# A minibinder for a DUF1697 domain-containing protein

The starting design is a 75-residue minibinder that rests two helices and a long loop against its target, a DUF1697 domain-containing protein. All structures and binding outcomes here are computed predictions, with no measurements behind them.

Target sequence: MNDYVALLHSIVLGPGKRLIMADLRALAEELGFAECKTLVATGNLVFCAEAAPVREIEDRLERAFETRFGRHVDILVRSGRDWLKLAADNPFPHGNPPDVCVRVMREPLDENVLGLFDKSRQREEVAVVGGDLWIDFRGKPSESRLLSVLTTKRLGIGTTRNANTVNGLAEMLR

Starting design: SKKEMYKDMIKFVKRGFDDFIFYDEDGNKMTPKELIKFFKDLIEELERGEYDEDIIESGALVYANINGEDFDDFQ

A model of the two together, with the target as the first chain:
């Protein structure tokens, strides 16, 4: 049995219809996952399951989700060990916490993607660590020109979480 | 504030950010133009005091994933 973290790319399934975290936990339990817990109501799930390739767990969750809720949602999974490493390897530990985010990637990024940010970057700092993209916005994220690069088209499937959420999930694994 | 949050989300979408995934009543992902209109309509509803709390809360939760604000302050 291993611990896993799952991140949903969306919890808004229609006008006025957000995903209820109890229903997310119930979905995971129906798949045979144990000790299902959510962090806040934003689509962050921790659970225990027999060791399997992460992509297989993602596929199982995504298919069950679509069957139950009628919508496809990308769901990115990491083992608990890999999540603890991700949290520990934050390259911006002294940044202002509201300004620090990670885009958690389905496929690992190569460091050469950092060149995509050269024209847009001003005060911000970016780093690829373990195949994921970390950003210290050094200011309000909504005002950053980097947002035009932080896209599925440019970088591939991934979802963004603030460092506080990253650390909160890490605490649940310890 | 809730209104300021949705104004901020519009800025995100206008800059090309694609992590705000919302579905319409027909089950289709909203386009950037549809999202901007949706958020503008919510701002107007908030200003009138006539809004659906579940819709407002859903946006707040998605926003928190990147901005790190504590949305328990939505009151």
């Amino acid at each position: 049995m291993n611990d896993y973290v799952a991140l949903l790319h969306s919890i808004v399934l229609g006008p006025g219809k957000r995903l209820i975290m109890a229903d997310l936990r119930a979905l995971a339990e129906e798949l045979g996952f144990a000790e299902c817990k959510t962090l806040v109501a934003t689509g962050n799930l921790v659970f225990c399951a027999e060791a399997a390739p992460v992509r297989e767990i993602e596929d199982r969750l995504e298919r069950a989700f679509e069957t139950r809720f009628g919508r496809h949602v990308d769901i990115l999974v990491r083992s608990g060990r890999d999540w603890l490493k991700l949290a520990a390897d934050n390259p911006f530990p002294h940044g202002n916490p509201p300004d620090v985010c990670v885009r958690v990637m389905r496929e690992p990024l190569d460091e050469n993607v950092l060149g995509l940010f050269d024209k847009s970057r001003q005060r911000e700092e970016v780093a690829v660590v373990g195949g994921d993209l970390w950003i210290d916005f050094r200011g309000k994220p909504s005002e950053s020109r980097l947002l035009s690069v932080l896209t599925t088209k440019r970088l591939g499937i991934g979802t963004t979480r603030n460092a506080n959420t990253v650390n909160g999930l890490a605490e649940m694994l310890r | 504030s809730k209104k300021e949050m949705y104004k901020d989300m519009i800025k995100f979408v206008k800059r090309g950010f694609d992590d705000f995934i919302f579905y319409d009543e027909d089950g289709n992902k909203m386009t950037p133009k549809e999202l901007i209109k949706f958020f503008k309509d919510l701002i107007e509803e908030l200003e009138r005091g006539e809004y659906d709390e579940d819709i407002i809360e859903s946006g707040a939760l998605v926003y928190a994933n990147i901005n790190g604000e504590d949305f328990d302050d939505f009151q």

On the binder's first helix, Asp8 and Lys11 form salt bridges with target Lys140 and Glu143, while Phe12 lies against target Pro141, Ser142 and Leu147. In the loop, Asp18 and Asp19 hydrogen-bond to target threonines, and Ile21 through Tyr23 run alongside target His9 through Leu13. The third helix reaches target Arg18, Ala41, Thr42 and Asn162. Each step mutates the incumbent, the best design so far, and is compared with it.

Step 1. The predicted binding call for D18V is a loss. Binder Asp18 touches target Thr151 and hydrogen-bonds to Thr152, whereas valine has no polar side chain and finds no lasting contact. Neighbouring Asp19 also loses its hydrogen bonds to target Thr160, suggesting a wider disturbance of the polar network. Asp18 stays.

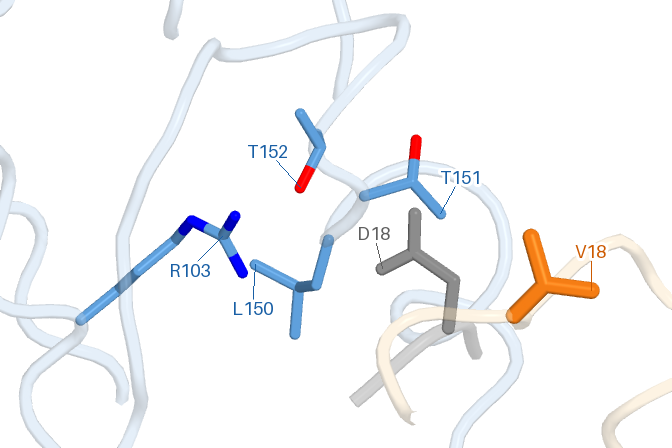
D18V, with the old side chain gray, the new one orange, and target Arg103, Leu150, Thr151 and Thr152 blue. Dashes in these pictures mark polar contacts in a single prediction; the text follows the consensus of the predictions, so the two can differ.

Step 2. For the F20V variant, predicted affinity declines. Neither residue steadily touches the target, yet binder Asn65 and Ile66 lose backbone hydrogen bonds to target Asn162, while binder Asn67 gains one. The effect seems indirect, perhaps because the ring supports the binder's own shape. Phe20 stays.

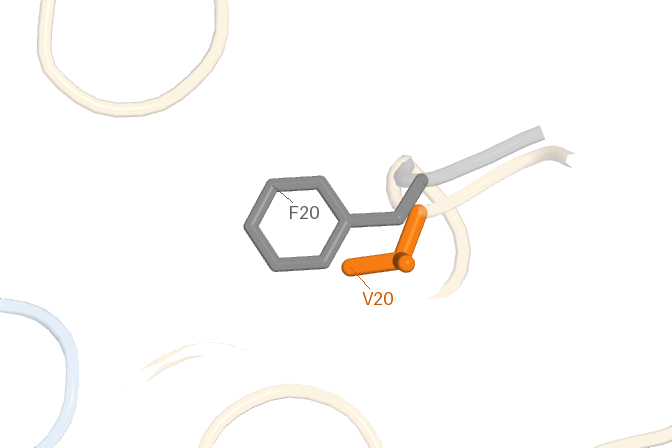
F20V, with no target residue near enough to draw.

Step 3. With F20V+S58N, the binder is predicted to bind far more weakly than the incumbent. Ser58, on the third helix, normally lies against target Arg18. The variant cannot be placed reliably on the target, so no new contacts explain the drop. Both mutations are discarded.

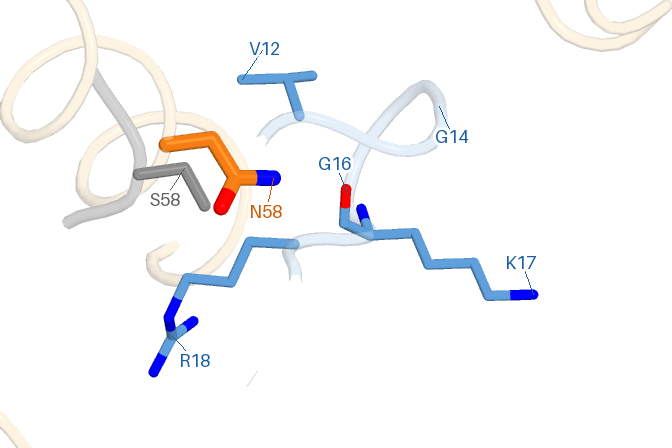
S58N with target Val12, Gly14, Gly16, Lys17 and Arg18.

Step 4. Due to E57Q+I66Q, the modelled interaction is severely undermined. In the incumbent's third helix, Glu57 forms a salt bridge with target Arg18 and Ile66 rests on target Thr160. The glutamines remove a charge and a hydrophobic side chain, and either change could matter. The variant's placement is uncertain, and the incumbent stands.

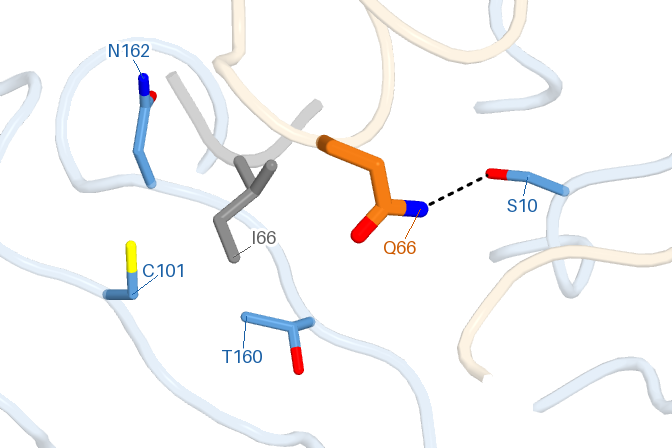
I66Q with target Ser10, Cys101, Thr160 and Asn162.

Step 5. Introducing F22H sharply lowers predicted affinity. Binder Phe22 covers target Val12, and the smaller, more polar histidine probably suits that hydrophobic partner poorly, though no dependable complex emerges to show this. Phe22 stays.

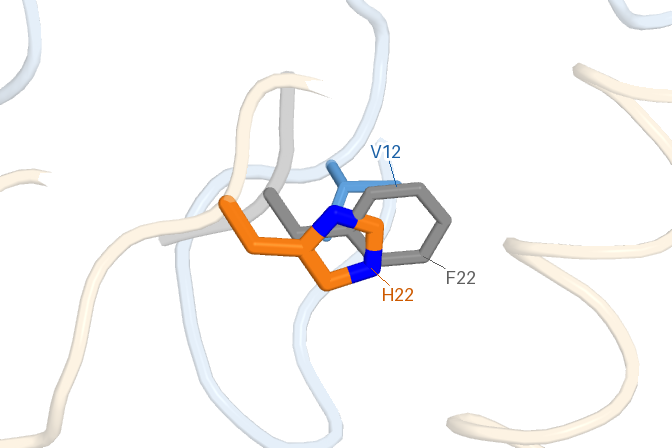
F22H with target Val12.

Step 6. Once F12Y+R15N is made, the predicted interaction is strengthened. Binder Tyr12 keeps the phenylalanine's contacts. Binder Asn15 retains hydrogen bonds to the backbone of target Ser142 and Ser148, gives up touching Glu143, and removes a positive charge near target Arg145. Reduced repulsion is a plausible cause, but neither mutation is tested alone. This variant becomes the incumbent.

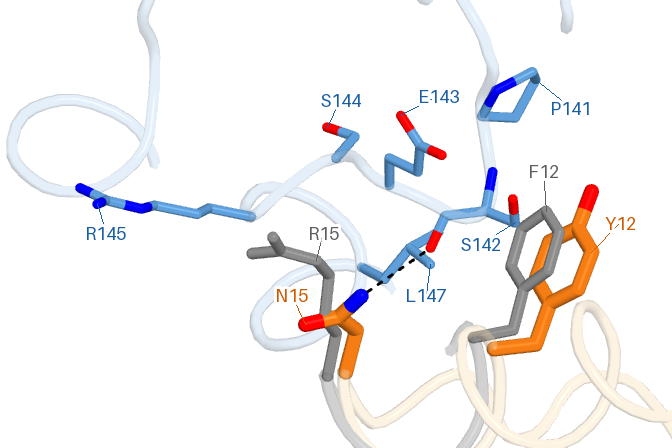
F12Y+R15N with target Pro141 through Arg145 and Leu147.

Step 7. The computed binding call for S58N is a large loss. Binder Ser58 now nestles against target Val12, Gly16 and Arg18. Asparagine leaves Gly16 but adds hydrogen bonds to the backbone of target Gly14 and Lys17. These contacts do not explain the loss; the larger side chain may fit poorly against the target loop. Ser58 stays.

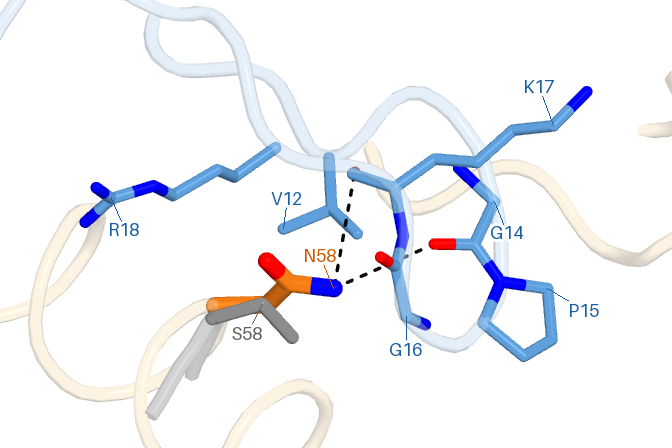
S58N beside target Val12 and Gly14 through Arg18.

Step 8. For the D8L+F17I variant, predicted affinity declines steeply. Leucine cannot reproduce binder Asp8's salt bridge to target Lys140 or its hydrogen bond to Ser142, and isoleucine replaces the ring lying on target Leu147. Either could contribute, and the variant has no reliable bound structure. Neither mutation is kept.

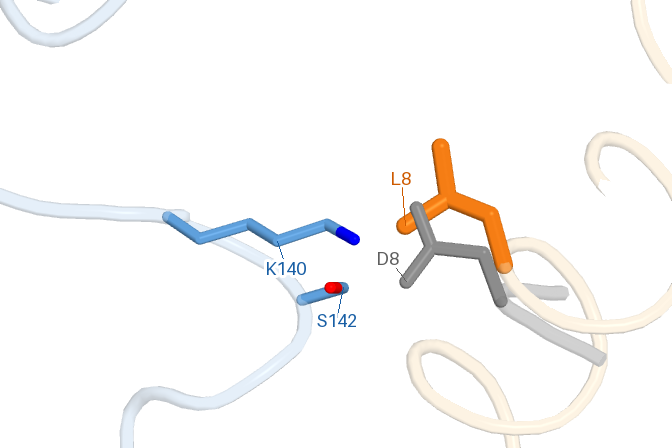
D8L with target Lys140 and Ser142, the variant overlaid on the earlier design's pose.

Step 9. With I21T+D70P, the binder is expected to bind more strongly than the incumbent. Binder Thr21 preserves backbone pairing with target Ser10 and Val12 and adds a hydrogen bond to His9, which binder Asp19 releases. Binder Asp70 only grazes target Val40, and proline makes no stable contact. The threonine hydroxyl offers a possible explanation, but proline might also help by stiffening its loop. Both are carried forward.

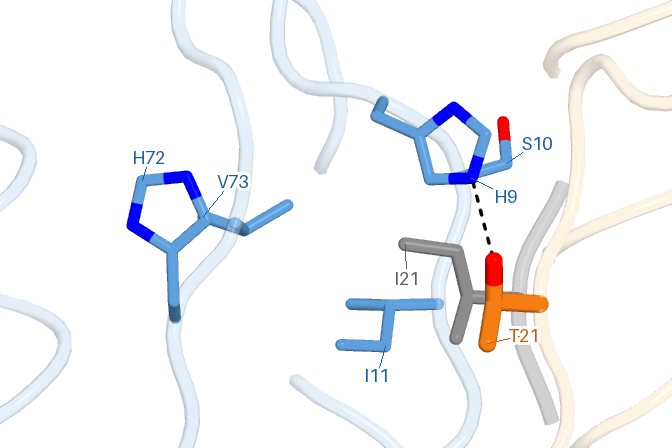
I21T with target His9, Ser10, Ile11, His72 and Val73.

Step 10. Due to F20V, the predicted interaction is greatly undermined. In this background both residues touch target Ser10, while elsewhere binder Gly27 loses its hydrogen bond to target Arg71 and binder Ser58 leaves target Val12. As in step 2, the distant changes suggest a structural role for Phe20, which stays.

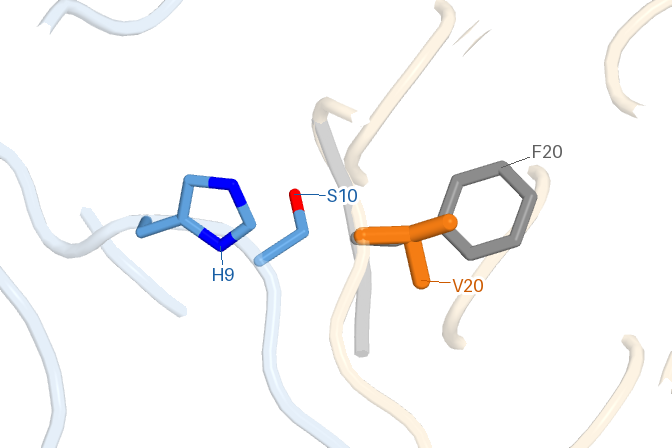
F20V with target His9 and Ser10.

Step 11. Introducing T31S+S58N lowers predicted affinity by a wide margin. Binder loop position 31 has no persistent target contact with either residue, while Asn58 again hydrogen-bonds to the backbone of target Gly14. Step 7 makes S58N the likelier cause. Both are dropped.

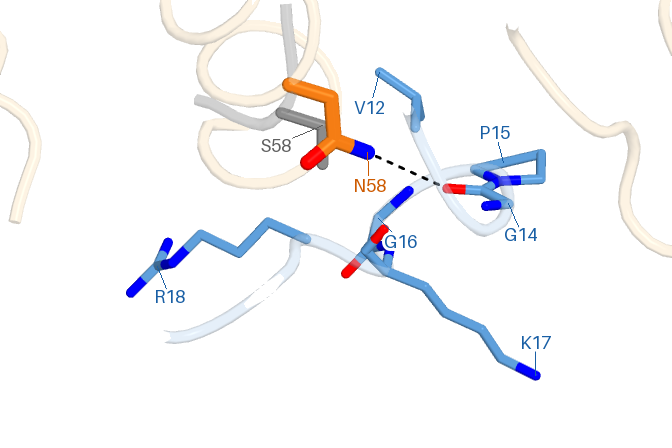
S58N with target Val12 and Gly14 through Arg18.

Step 12. Once S58N is made alone on this incumbent, the modelled interaction is badly weakened, so the loss does not require T31S. Asn58 keeps the serine's contact with target Val12 and adds Gly14 and Gly16, but the binder loses bonds to target Arg18, Gly43 and Arg71. Accommodating asparagine may cost more than its hydrogen bond returns. Ser58 stays.

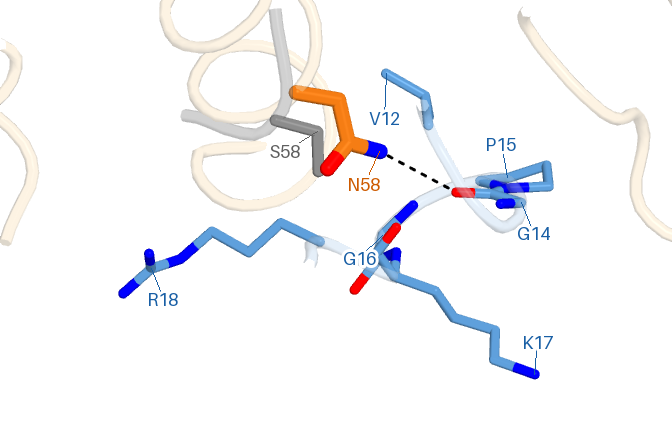
S58N alongside target Val12 and Gly14 through Arg18.

Step 13. The predicted binding call for D18K is a heavy loss. Binder Asp18 touches target Thr151 and hydrogen-bonds to the Thr152 backbone; the lysine variant has no well-defined position on the target. Together with D18V, this suggests a need for a short, acidic hydrogen-bond acceptor. Asp18 stays.

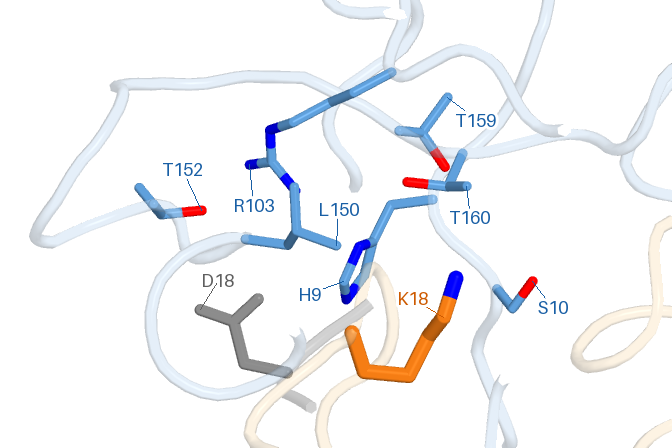
D18K overlaid on the earlier design's pose, with target residues including His9, Arg103, Thr152 and Thr160.

Step 14. For the L61Y variant, predicted affinity improves. On the third helix, Leu61 touches target Arg18 and Ala41. Tyrosine keeps Ala41, leaves Arg18, and reaches target Leu19, Met21 and Thr42. Its broad ring probably covers this largely hydrophobic patch more fully. This variant becomes the incumbent.

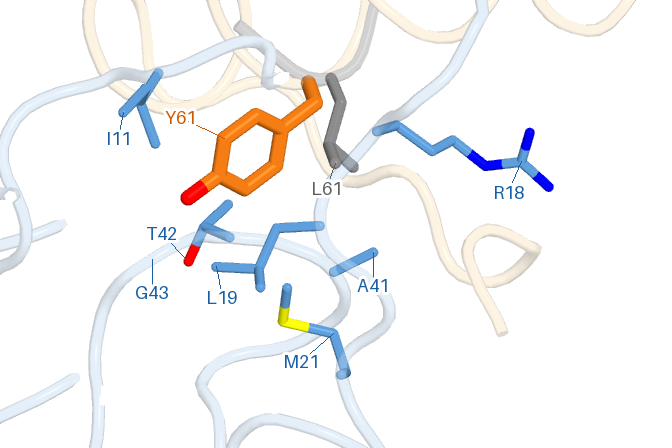
L61Y with target residues including Arg18, Leu19, Met21, Ala41 and Thr42.

Step 15. Introducing Y12N greatly lowers computed affinity. Binder Tyr12, like phenylalanine before it, spreads across target Pro141, Ser142 and Leu147. Asparagine is probably too small and polar to do so, although the variant's binding geometry is unresolved. Tyr12 stays.

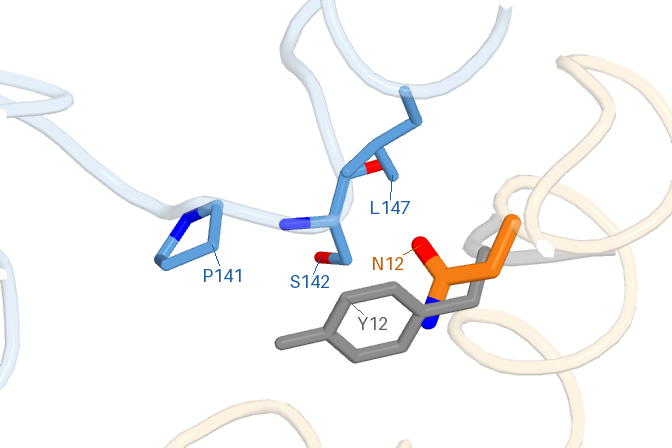
Y12N with target Pro141, Ser142 and Leu147.

Step 16. Once Q75L is made, the predicted interaction is preserved at about the incumbent's level. The binder's terminal Gln75 touches target Ile20, whereas leucine holds no steady contact, suggesting that this contact contributes little. The incumbent keeps Gln75.

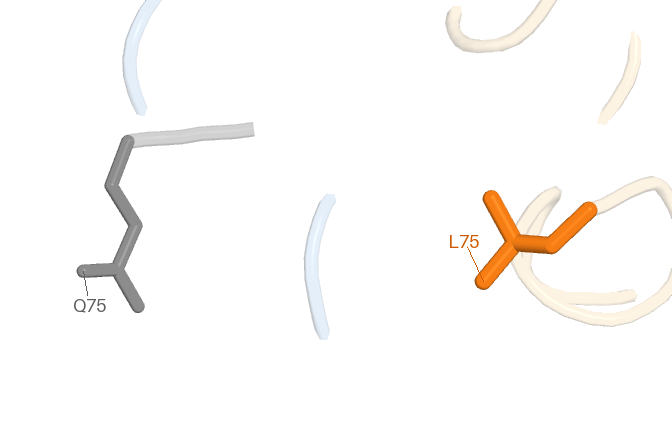
Q75L, with the old binder overlaid on the new pose and no target residue near enough to draw.

Step 17. With Y23D, the binder is predicted to bind far more weakly than the incumbent. Binder Tyr23 lies against target Ile11, Leu13 and Arg71 and pairs its backbone with Val12. Aspartate trades all of this for a salt bridge to Arg71, apparently a poor substitute for hydrophobic packing and backbone pairing. Tyr23 stays.

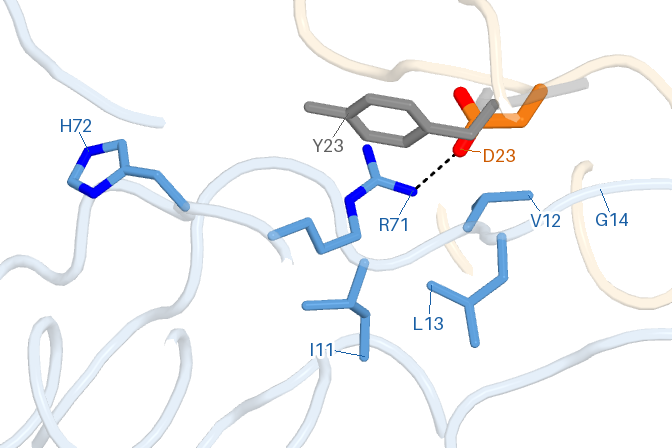
Y23D with target Ile11 through Gly14, Arg71 and His72.

Step 18. Due to I55L+S58N, the modelled interaction is strongly undermined. On the third helix, Leu55 loses the isoleucine's contact with target Pro15, and Asn58 keeps target Val12 but leaves Gly16 and Arg18. Binder Tyr61 also parts from target Leu19. This fits the earlier S58N results, leaving the share of I55L unknown. Neither is kept.

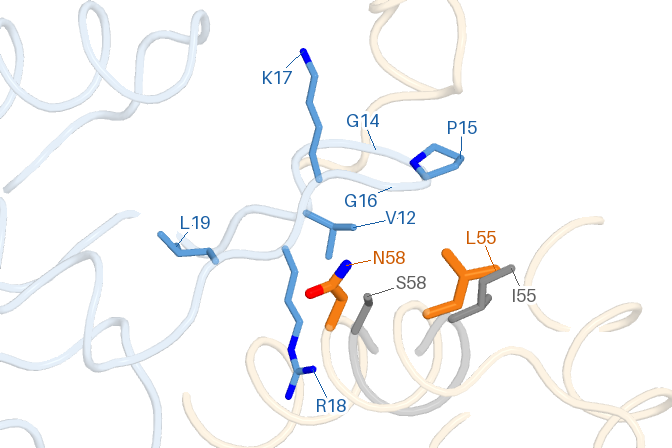
I55L+S58N with target Val12 and Gly14 through Leu19.

The best design is the incumbent from step 14. It carries F12Y+R15N+I21T+L61Y+D70P, has a confidently modelled interface, and is predicted to bind far better than the start.

Final design: SKKEMYKDMIKYVKNGFDDFTFYDEDGNKMTPKELIKFFKDLIEELERGEYDEDIIESGAYVYANINGEPFDDFQ

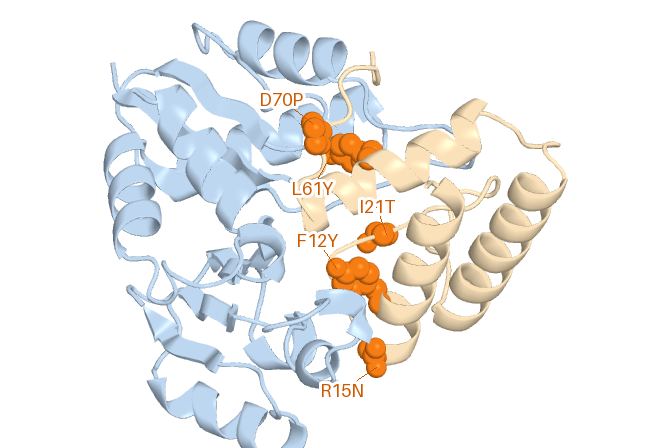
The final complex, with the target pale blue, the binder pale orange, and side chains that differ from the start as orange spheres.

For this target, the predictions favor aromatic binder residues on hydrophobic patches: tyrosine or phenylalanine at 12 against target Pro141 and Leu147, Phe22 on target Val12, Tyr23 on target Ile11 and Leu13, and Tyr61 against target Leu19, Met21 and Ala41. They also favor binder Phe20, possibly as structural support.

Among polar binder residues, they favor Asp18 at target Thr152 and a small Ser58 against the target's Val12 to Arg18 loop. Support for the others comes only from paired mutations: neutral Asn15 near target Arg145, Thr21 at target His9, and acidic Asp8 opposite target Lys140.

The predictions argue against replacing the binder's aromatic rings with smaller or more polar groups at 12, 20, 22 and 23, placing valine or lysine at 18, or putting glutamine at both 57 and 66. They consistently disfavor asparagine at 58, even when it adds hydrogen bonds: a new contact has to be weighed against what the rest of the interface gives up.